Side-chain changes in a minibinder against a bacterial HNH domain-containing protein

A tyrosine stands out on this bacterial HNH domain-containing protein, set in a loop within a short run of aromatic residues. A 94-residue minibinder was modelled against the surface around it. All structures and binding outcomes described here came from computation, and none was measured.

Target sequence, possibly one domain of the protein: MARNHNTRSDGKRFDEATVEAVWKKGKPEPNFHYFRKDVCGASIGHHHYGDTSSTFGWEIDHKKPVAKGGTDDLSNLQPLQWENNWHKGDNWPNWDCRNKSQNLDIQHLTVSKEQ

Starting binder: SKKRRIIRKLLILLMSIPPDITPDAYKDYLKILRIARKKLKKISKKYAKYVSVIIKPLKNIKNAKRIKKAAKKALKKTGDPEKAFEEVAKILSQ

In silico complex, binder last:
């Protein structure tokens, strides 16, 4: 009976204005207008909203999950790379990121060094 | 290696170009490739030249779908990011 990912608390799609507002909550990439980072540091692409076939795909995450009483208020929404979102599930307040390796740190074009 | 990691990221970038991308958003993809070429030049002039071969047809957004398909095919065929990138450059220079 789990909720579908990337839906409002009533199960309907988020409207375009909400999608854009949530996109803007992503961490900007200073030299790239159409890429941002989710809270995990994973790169997300503006044109990849809801695109689970791309590593840059992202979804709207309820910070506090709907299953635990979270609302659709913008303050409770954030953009989250889809693998991170699926890994998070209904875990709250503590949860682990699945995907940080898609970082587009463009000045270096490397992921964080693996030590 | 640093070279292999950069090349893997570039392949991911190429395979991720959306079919409905706007020209303005497409400029970001080209910019990433140019920055990557500059970094690769310090590591491997050979692979920096392959990026140049790929950028040339990519300047025309109509080629994006073909290049995305070539990247996917090359990676599946070779299983090796460096060989796949070389294969893509070869295909695009035809």
């Amino acid at each position: 009976m789990a909720r579908n990912h990337n839906t409002r608390s009533d199960g309907k799609r988020f409207d375009e204005a909400t999608v854009e507002a949530v996109w803007k909550k992503g961490k900007p990439e200073p030299n790239f207008h159409y890429f941002r980072k989710d809270v995990c540091g994973a790169s997300i692409g503006h044109h990849h909203y809801g695109d689970t076939s791309s590593t840059f795909g992202w979804e709207i995450d309820h910070k506090k999950p709907v299953a635990k009483g979270g609302t659709d208020d913008l303050s409770n929404l954030q953009p989250l790379q889809w693998e991170n979102n699926w890994h998070k599930g209904d875990n709250w307040p503590n949860w682990d990121c699945r995907n940080k390796s898609q970082n587009l740190d463009i000045q270096h074009l490397t992921v964080s060094k693996e030590q | 290696s640093k070279k292999r990691r950069i090349i893997r990221k570039l392949l991911i970038l190429l395979m991720s170009i959306p079919p409905d991308i706007t020209p303005d958003a497409y400029k970001d993809y080209l910019k990433i490739l140019r920055i990557a070429r500059k970094k690769l030049k310090k590591i491997s002039k050979k692979y920096a030249k392959y990026v140049s071969v790929i950028i040339k047809p990519l300047k025309n957004i109509k080629n994006a779908k073909r290049i995305k398909k070539a990247a996917k095919k090359a990676l599946k065929k070779t299983g090796d990011p460096e060989k796949a990138f070389e294969e893509v450059a070869k295909i695009l220079s035809q």

That tyrosine, target Y34, met D24 and A25 on the binder's second helix. Further along this helix, D28, Y29, K31 and I32 gathered around target F32 and F35, and K39 reached the backbone of target H108. From the first helix, I6 lay against target L109, I12 against target T55, and L13 and S16 against target F56. P18, in the binder's connecting loop, rested on target H47 and H48.

1. K9V/L13K/P18N appeared strongly detrimental to predicted binding. In the starting design, K9 on the first helix had only grazed the target, while L13 covered target F56 and the loop residue P18 met target H47 and H48. The variant could not be placed reliably. Putting charged or polar groups against those rings was a plausible cause, though no single change could be blamed.

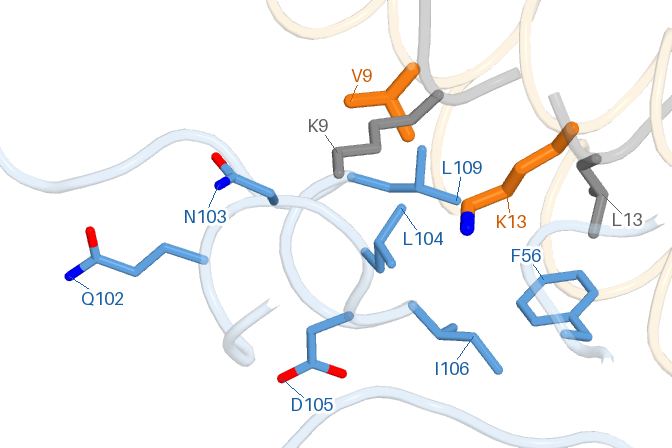
K9V and L13K near target F56, L104, I106 and L109, with old side chains in gray, new ones in orange and target residues in blue. These views use one predicted model apiece and draw its polar contacts as dashes; some don't hold up in repeat predictions, and the text doesn't count them.

2. Variant I12Q/A25K/K31I gave a large loss in predicted affinity and had no dependable bound arrangement. On the second helix, a long lysine replaced the small alanine against target Y34, and isoleucine removed the amine that could bond to the backbone of target N31. Either might have mattered, as might the first-helix change beside target T55.

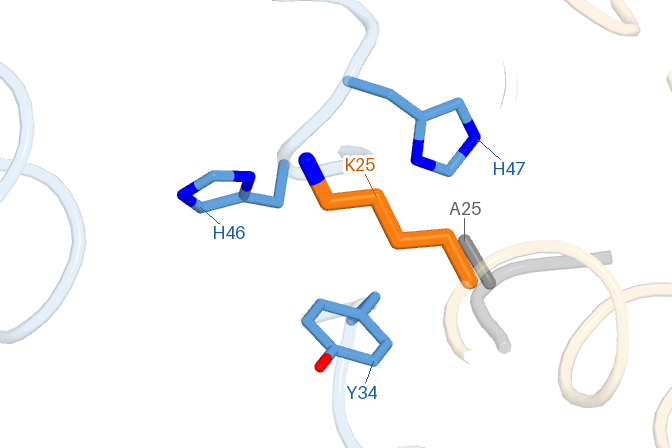
A25K beside target Y34, H46 and H47.

3. What I35K did to predicted binding, relative to the starting design, was reduce it. I35, on the second helix, had made only glancing contact with target F32 and I106, yet with lysine there the binder's position became uncertain. A charge may have been unwelcome at the edge of this nonpolar patch.

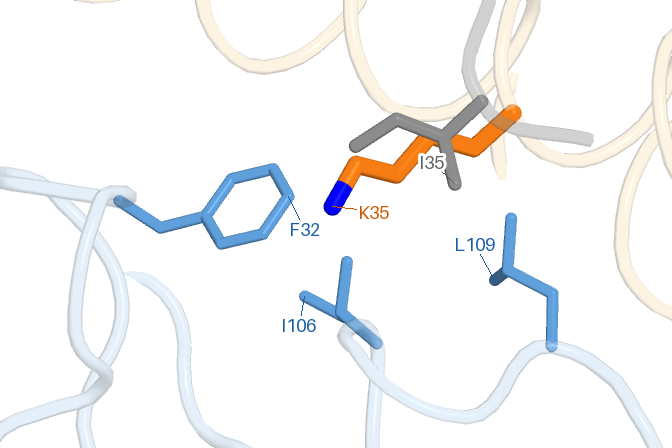
I35K with target F32, I106 and L109.

4. I12Q alone appeared inconsequential for predicted binding, and the starting design stayed in place. Glutamine lay against target T55 as isoleucine had, so this first-helix position did not seem to need a hydrophobic residue. The result also suggested that the loss in design 2 involved A25K, K31I or both.

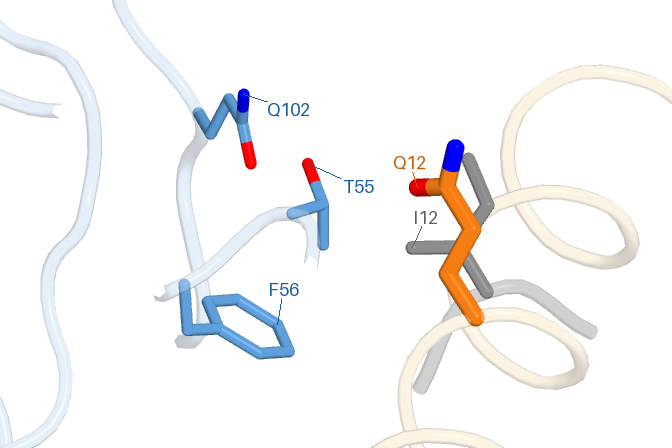
I12Q with target T55, F56 and Q102.

5. Variant R5P brought a gain in predicted affinity and became the best design so far. Near the start of the first helix, arginine had only brushed target V111, whereas proline settled against it, and binder K39 gained contact with target L109. Proline is often tolerated in a helix's first turn, and its compact nonpolar ring probably suited the valine.

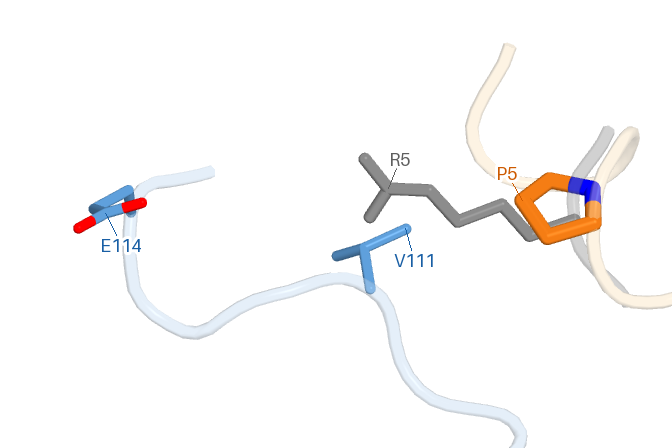
R5P near target V111 and E114.

6. What K9D/A25L/D28N did to modelled binding, relative to the best design so far, was reduce it sharply, leaving no trustworthy placement. In the parent, K9 lay on target L109, A25 met target Y34, and D28 hydrogen-bonded to the backbone of target H33 and Y34. A carboxylate accepts bonds from neighboring backbone amides more readily than asparagine does, but the other changes could equally have contributed.

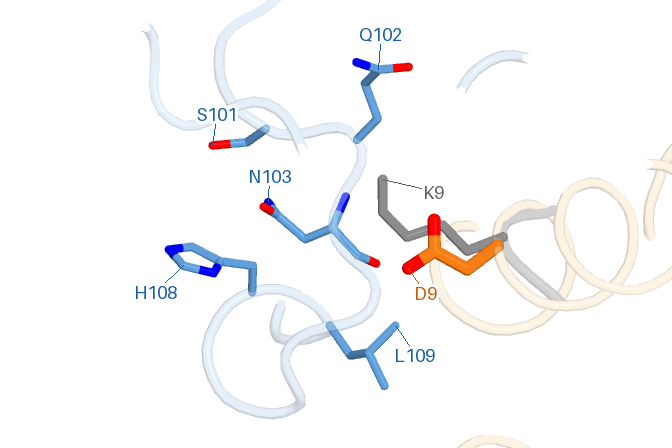
K9D laid onto the earlier design's pose, near target Q102, N103, H108 and L109.

7. P5K/K9E/A25E appeared highly detrimental to computed binding. Position 5 let go of target V111, E9 lay on target L104 in place of L109, and E25 kept target Y34 while adding a hydrogen bond to target H47. Elsewhere, binder S16 lost its hydrogen bonds to target H48 and S54. The new contacts apparently did not repay these losses.

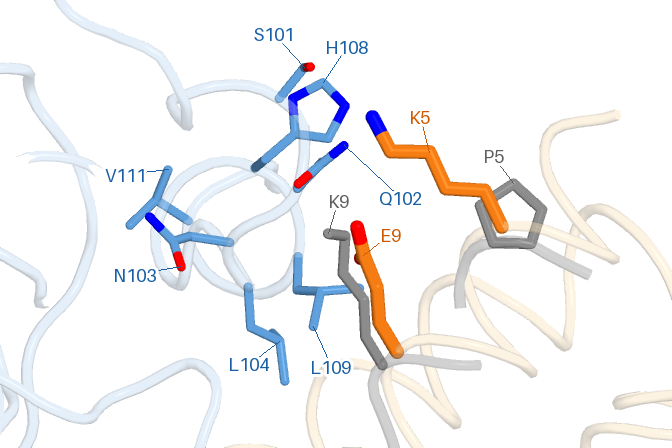
K9E and P5K with target L104, H108, L109 and V111.

8. Variant P18I led to a loss in predicted affinity. The loop proline had rested on target H47 and H48, but isoleucine found no lasting partner and the binder shifted. Binder I17 and D20 picked up contacts, while I12 left target T55 and S16 lost its bonds to target H48 and S54. Proline's rigidity may have held the loop in a shape that suited the histidines.

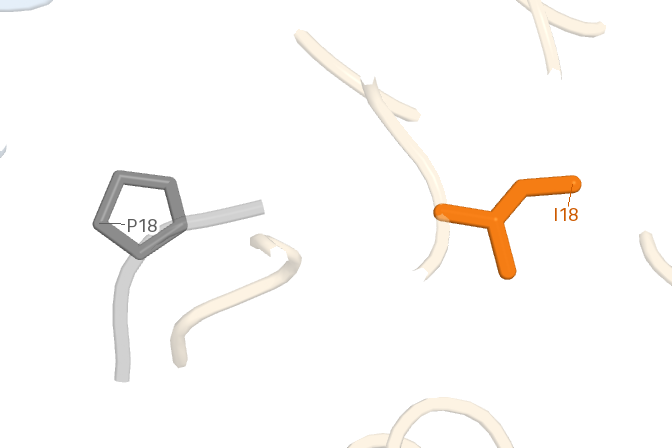
P18I with the old binder laid onto the new pose and no target residue near enough to draw.

9. The effect of I12R/A25L/K39I on predicted binding was to reduce it greatly. The changes put a charge where I12 had met target T55 and F56, added bulk against target Y34, and shortened the second-helix side chain that reached target L109. No reliable complex emerged to distinguish these effects. A25L had now featured in two large losses, though never alone.

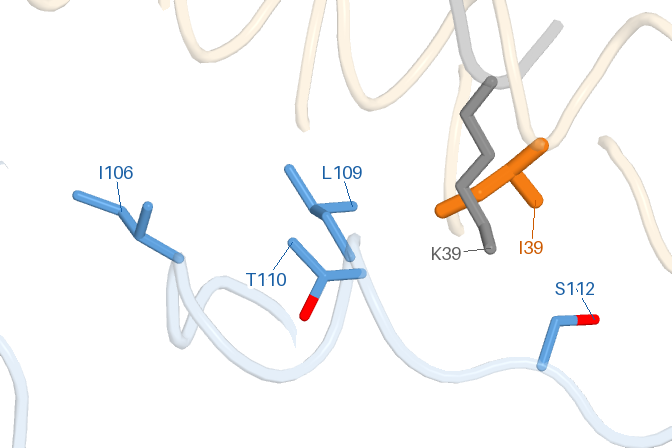
K39I among target I106, L109, T110 and S112.

10. A25P appeared strongly detrimental to predicted binding. Proline, early in the second helix, kept the contact with target Y34 and added target H47. Binder K9 gained target L104, while D28 stopped lying against target Y34. A disturbance around D28 in this sequence was possible, but the contacts did not explain so large a loss.

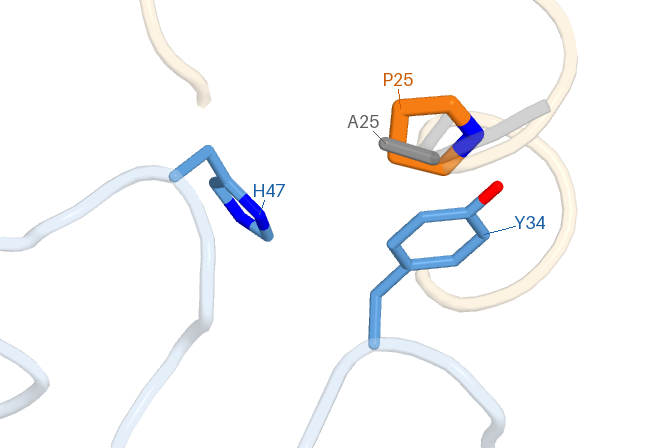
A25P beside target Y34 and H47.

11. Variant L13Q/S16N/D28E showed a loss in predicted affinity. On the first helix, Q13 still met target F56, but N16 only leaned on target S54, giving up F56 and the hydrogen bonds to target H48 and S54. On the second, E28 kept the backbone bonds but lost target F35. The short serine and aspartate may have fitted more closely, and glutamine offered the ring less nonpolar surface than leucine.

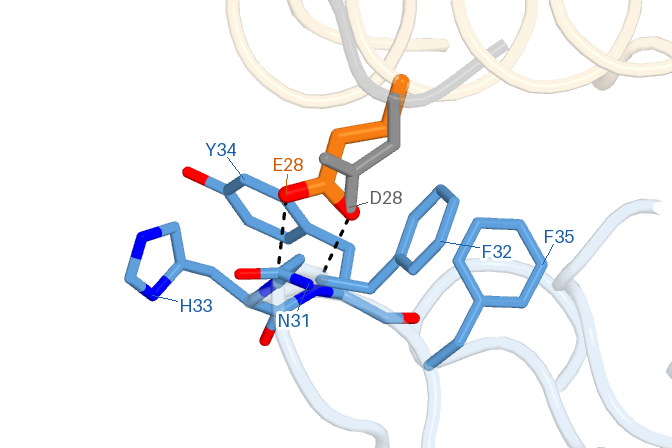
D28E with target N31, F32, H33, Y34 and F35.

12. What K9L/I12N/A25P did to predicted binding was improve it, and all three changes joined R5P in the best design so far. Where lysine had met target L109, L9 nestled against target F56, L104 and I106. N12 traded contact with target T55 and F56 for a hydrogen bond to target Q102, and P25 again touched target Y34 and H47. Since A25P alone had fared badly, its effect evidently depended on the first-helix changes or was outweighed by them. Leucine filling a hydrophobic patch was an attractive explanation, but it was not tested alone.

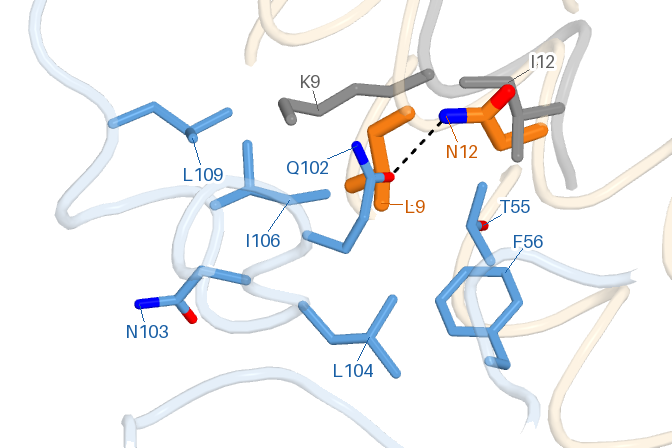
K9L and I12N with target T55, F56, Q102, L104 and I106.

13. K2L/D24M/P25V appeared detrimental to modelled binding. Near the binder's N terminus, L2 found target L109 and T110 where lysine had no steady partner, and V25 kept proline's contacts. M24 stayed against target Y34 but lost aspartate's hydrogen bond to it, and binder S16 lost its bond to target S54. Those polar interactions may have been worth more than the added nonpolar contact.

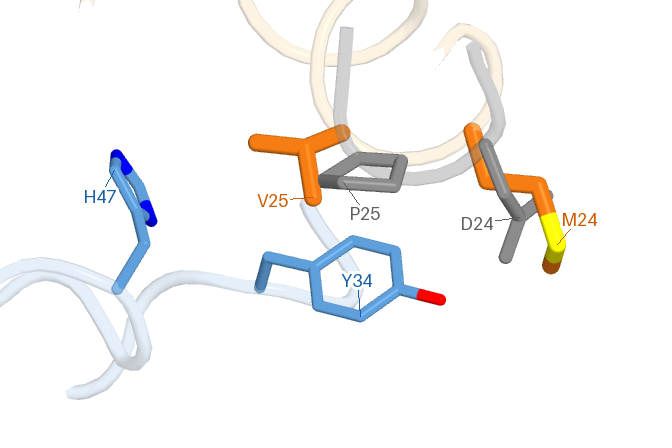
P25V and D24M beside target Y34 and H47.

14. Variant P25H produced a loss in predicted affinity. Histidine kept both target Y34 and H47 and added a hydrogen bond to the latter, but the binder moved. Its N12 parted from target Q102, I32 from target L104, and K39 from target I106. Making room for the larger ring probably cost contacts farther along the interface.

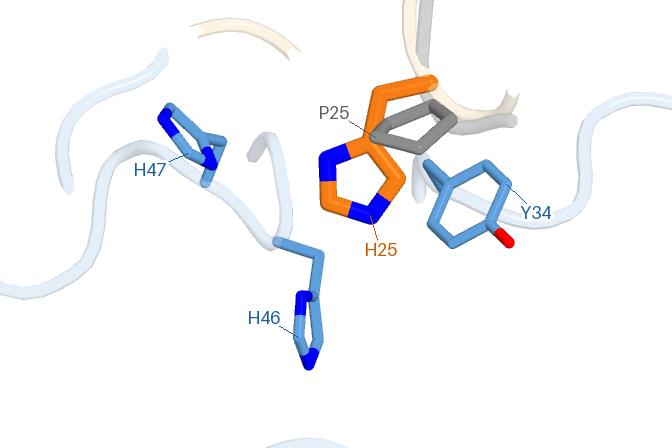
P25H with target Y34, H46 and H47.

15. What K31Q did to predicted binding, relative to the best design so far, was essentially nothing, and it was not kept. On the second helix, glutamine still lay across target F32 but lacked lysine's hydrogen bond to the backbone of target N31. The bond from binder N12 to target Q102 also disappeared, so neither seemed essential.

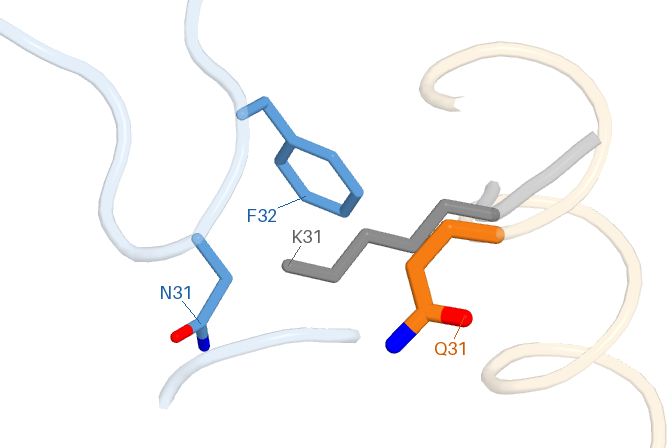
K31Q beside target N31 and F32.

16. Y29Q appeared detrimental to computed binding. The second-helix tyrosine had pressed against target F35 and hydrogen-bonded to target H48, whereas glutamine scarcely reached F35. Binder D24 also lost its hold on target Y34, and N12 its bond to target Q102. A broad ring here seemed to fill space that a flexible amide could not.

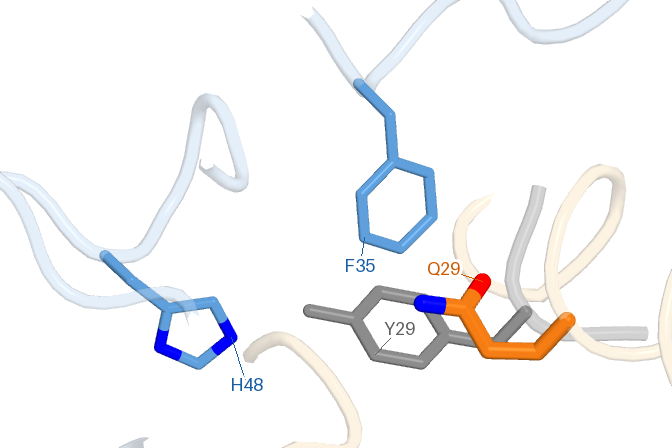
Y29Q with target F35 and H48.

17. Variant K2E/L9E/S16R resulted in a loss of predicted affinity. Position 2 remained free of steady contacts. E9 hydrogen-bonded to target T55 but lost I106 and brought a charge against target F56 and L104. R16 formed a salt bridge with target D51 in place of serine's bonds to target H48 and S54. The binder shifted, gaining some nonpolar contacts but losing the bond from D24 to target Y34. The new polar pairings apparently did not compensate for the altered fit.

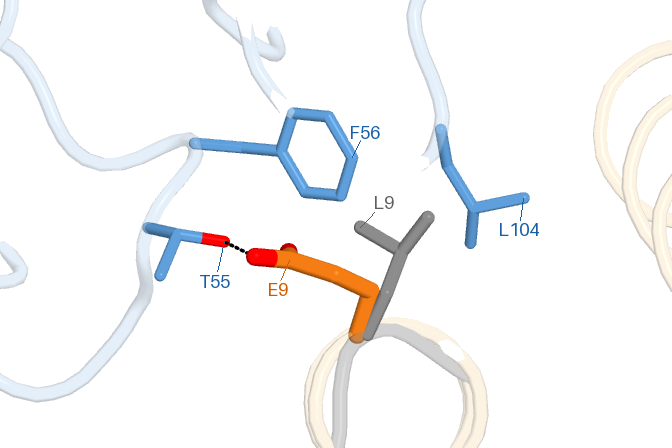
L9E near target T55, F56 and L104, with the old binder laid onto the new pose.

18. The effect of R8M/Y26L/Y29W on predicted binding was to improve it, and all three changes were kept. W29 lay against both target F35 and H48, replacing tyrosine's hydrogen bond to the histidine with nonpolar contact. Binder P18 lost target H48, and N12 its bond to target Q102. Neither M8 on the first helix nor L26 on the second held a steady contact, much like their predecessors. The larger ring was therefore the likeliest contributor, although indirect effects of the other two could not be excluded.

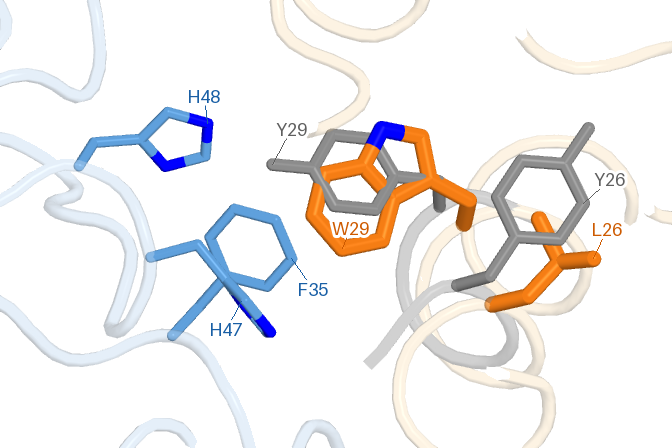
Y29W and Y26L with target F35, H47 and H48.

Design 18 was the best overall, carrying R5P/R8M/K9L/I12N/A25P/Y26L/Y29W. Its interface was modelled with confidence, and its predicted binding was far better than that of the starting design.

Final binder: SKKRPIIMLLLNLLMSIPPDITPDPLKDWLKILRIARKKLKKISKKYAKYVSVIIKPLKNIKNAKRIKKAAKKALKKTGDPEKAFEEVAKILSQ

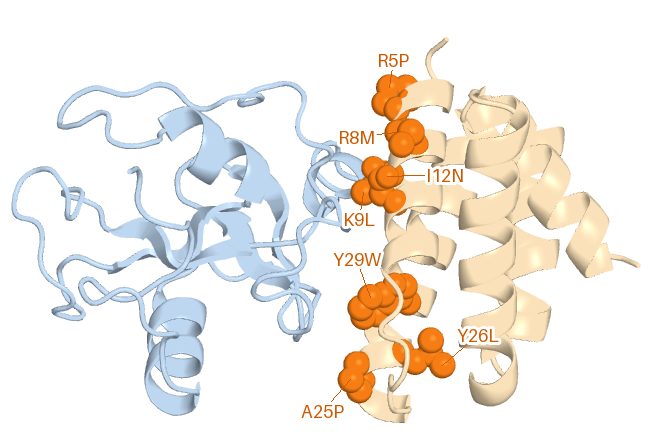
The whole final complex, with the target in pale blue, the binder in pale orange and side chains that differ from the start as orange spheres.

The predictions favored a binder that covered the target's aromatic and aliphatic patches with nonpolar side chains. On the first helix, that meant leucine at 9 against target F56, L104, I106 and L109, and leucine at 13 against F56. On the second, it meant a large aromatic at 29 against target F35 and H48, with isoleucines at 32 and 35 around target F32. Single changes supported proline at 5 and in the loop at 18, although P5's contact with target V111 was absent from the final interface.

Short polar residues supplied the most persistent hydrogen bonds in the favored designs: S16 to target H48 and S54, D24 to target Y34, and D28 to the backbone of target H33 and Y34. These three were only ever replaced alongside other changes, so their individual worth remained an inference. Binder positions 12 and 31 were more forgiving, each accepting glutamine.

The predictions disfavored lysine at 35, glutamine at 29, and combinations that put an acid at 9 or a polar residue at 13. Position 25 called for particular care, since every design with a residue larger than alanine or proline there fared worse, and proline was accepted only alongside K9L/I12N. A new hydrogen bond or salt bridge brought no predicted gain when the binder shifted and gave up its existing contacts.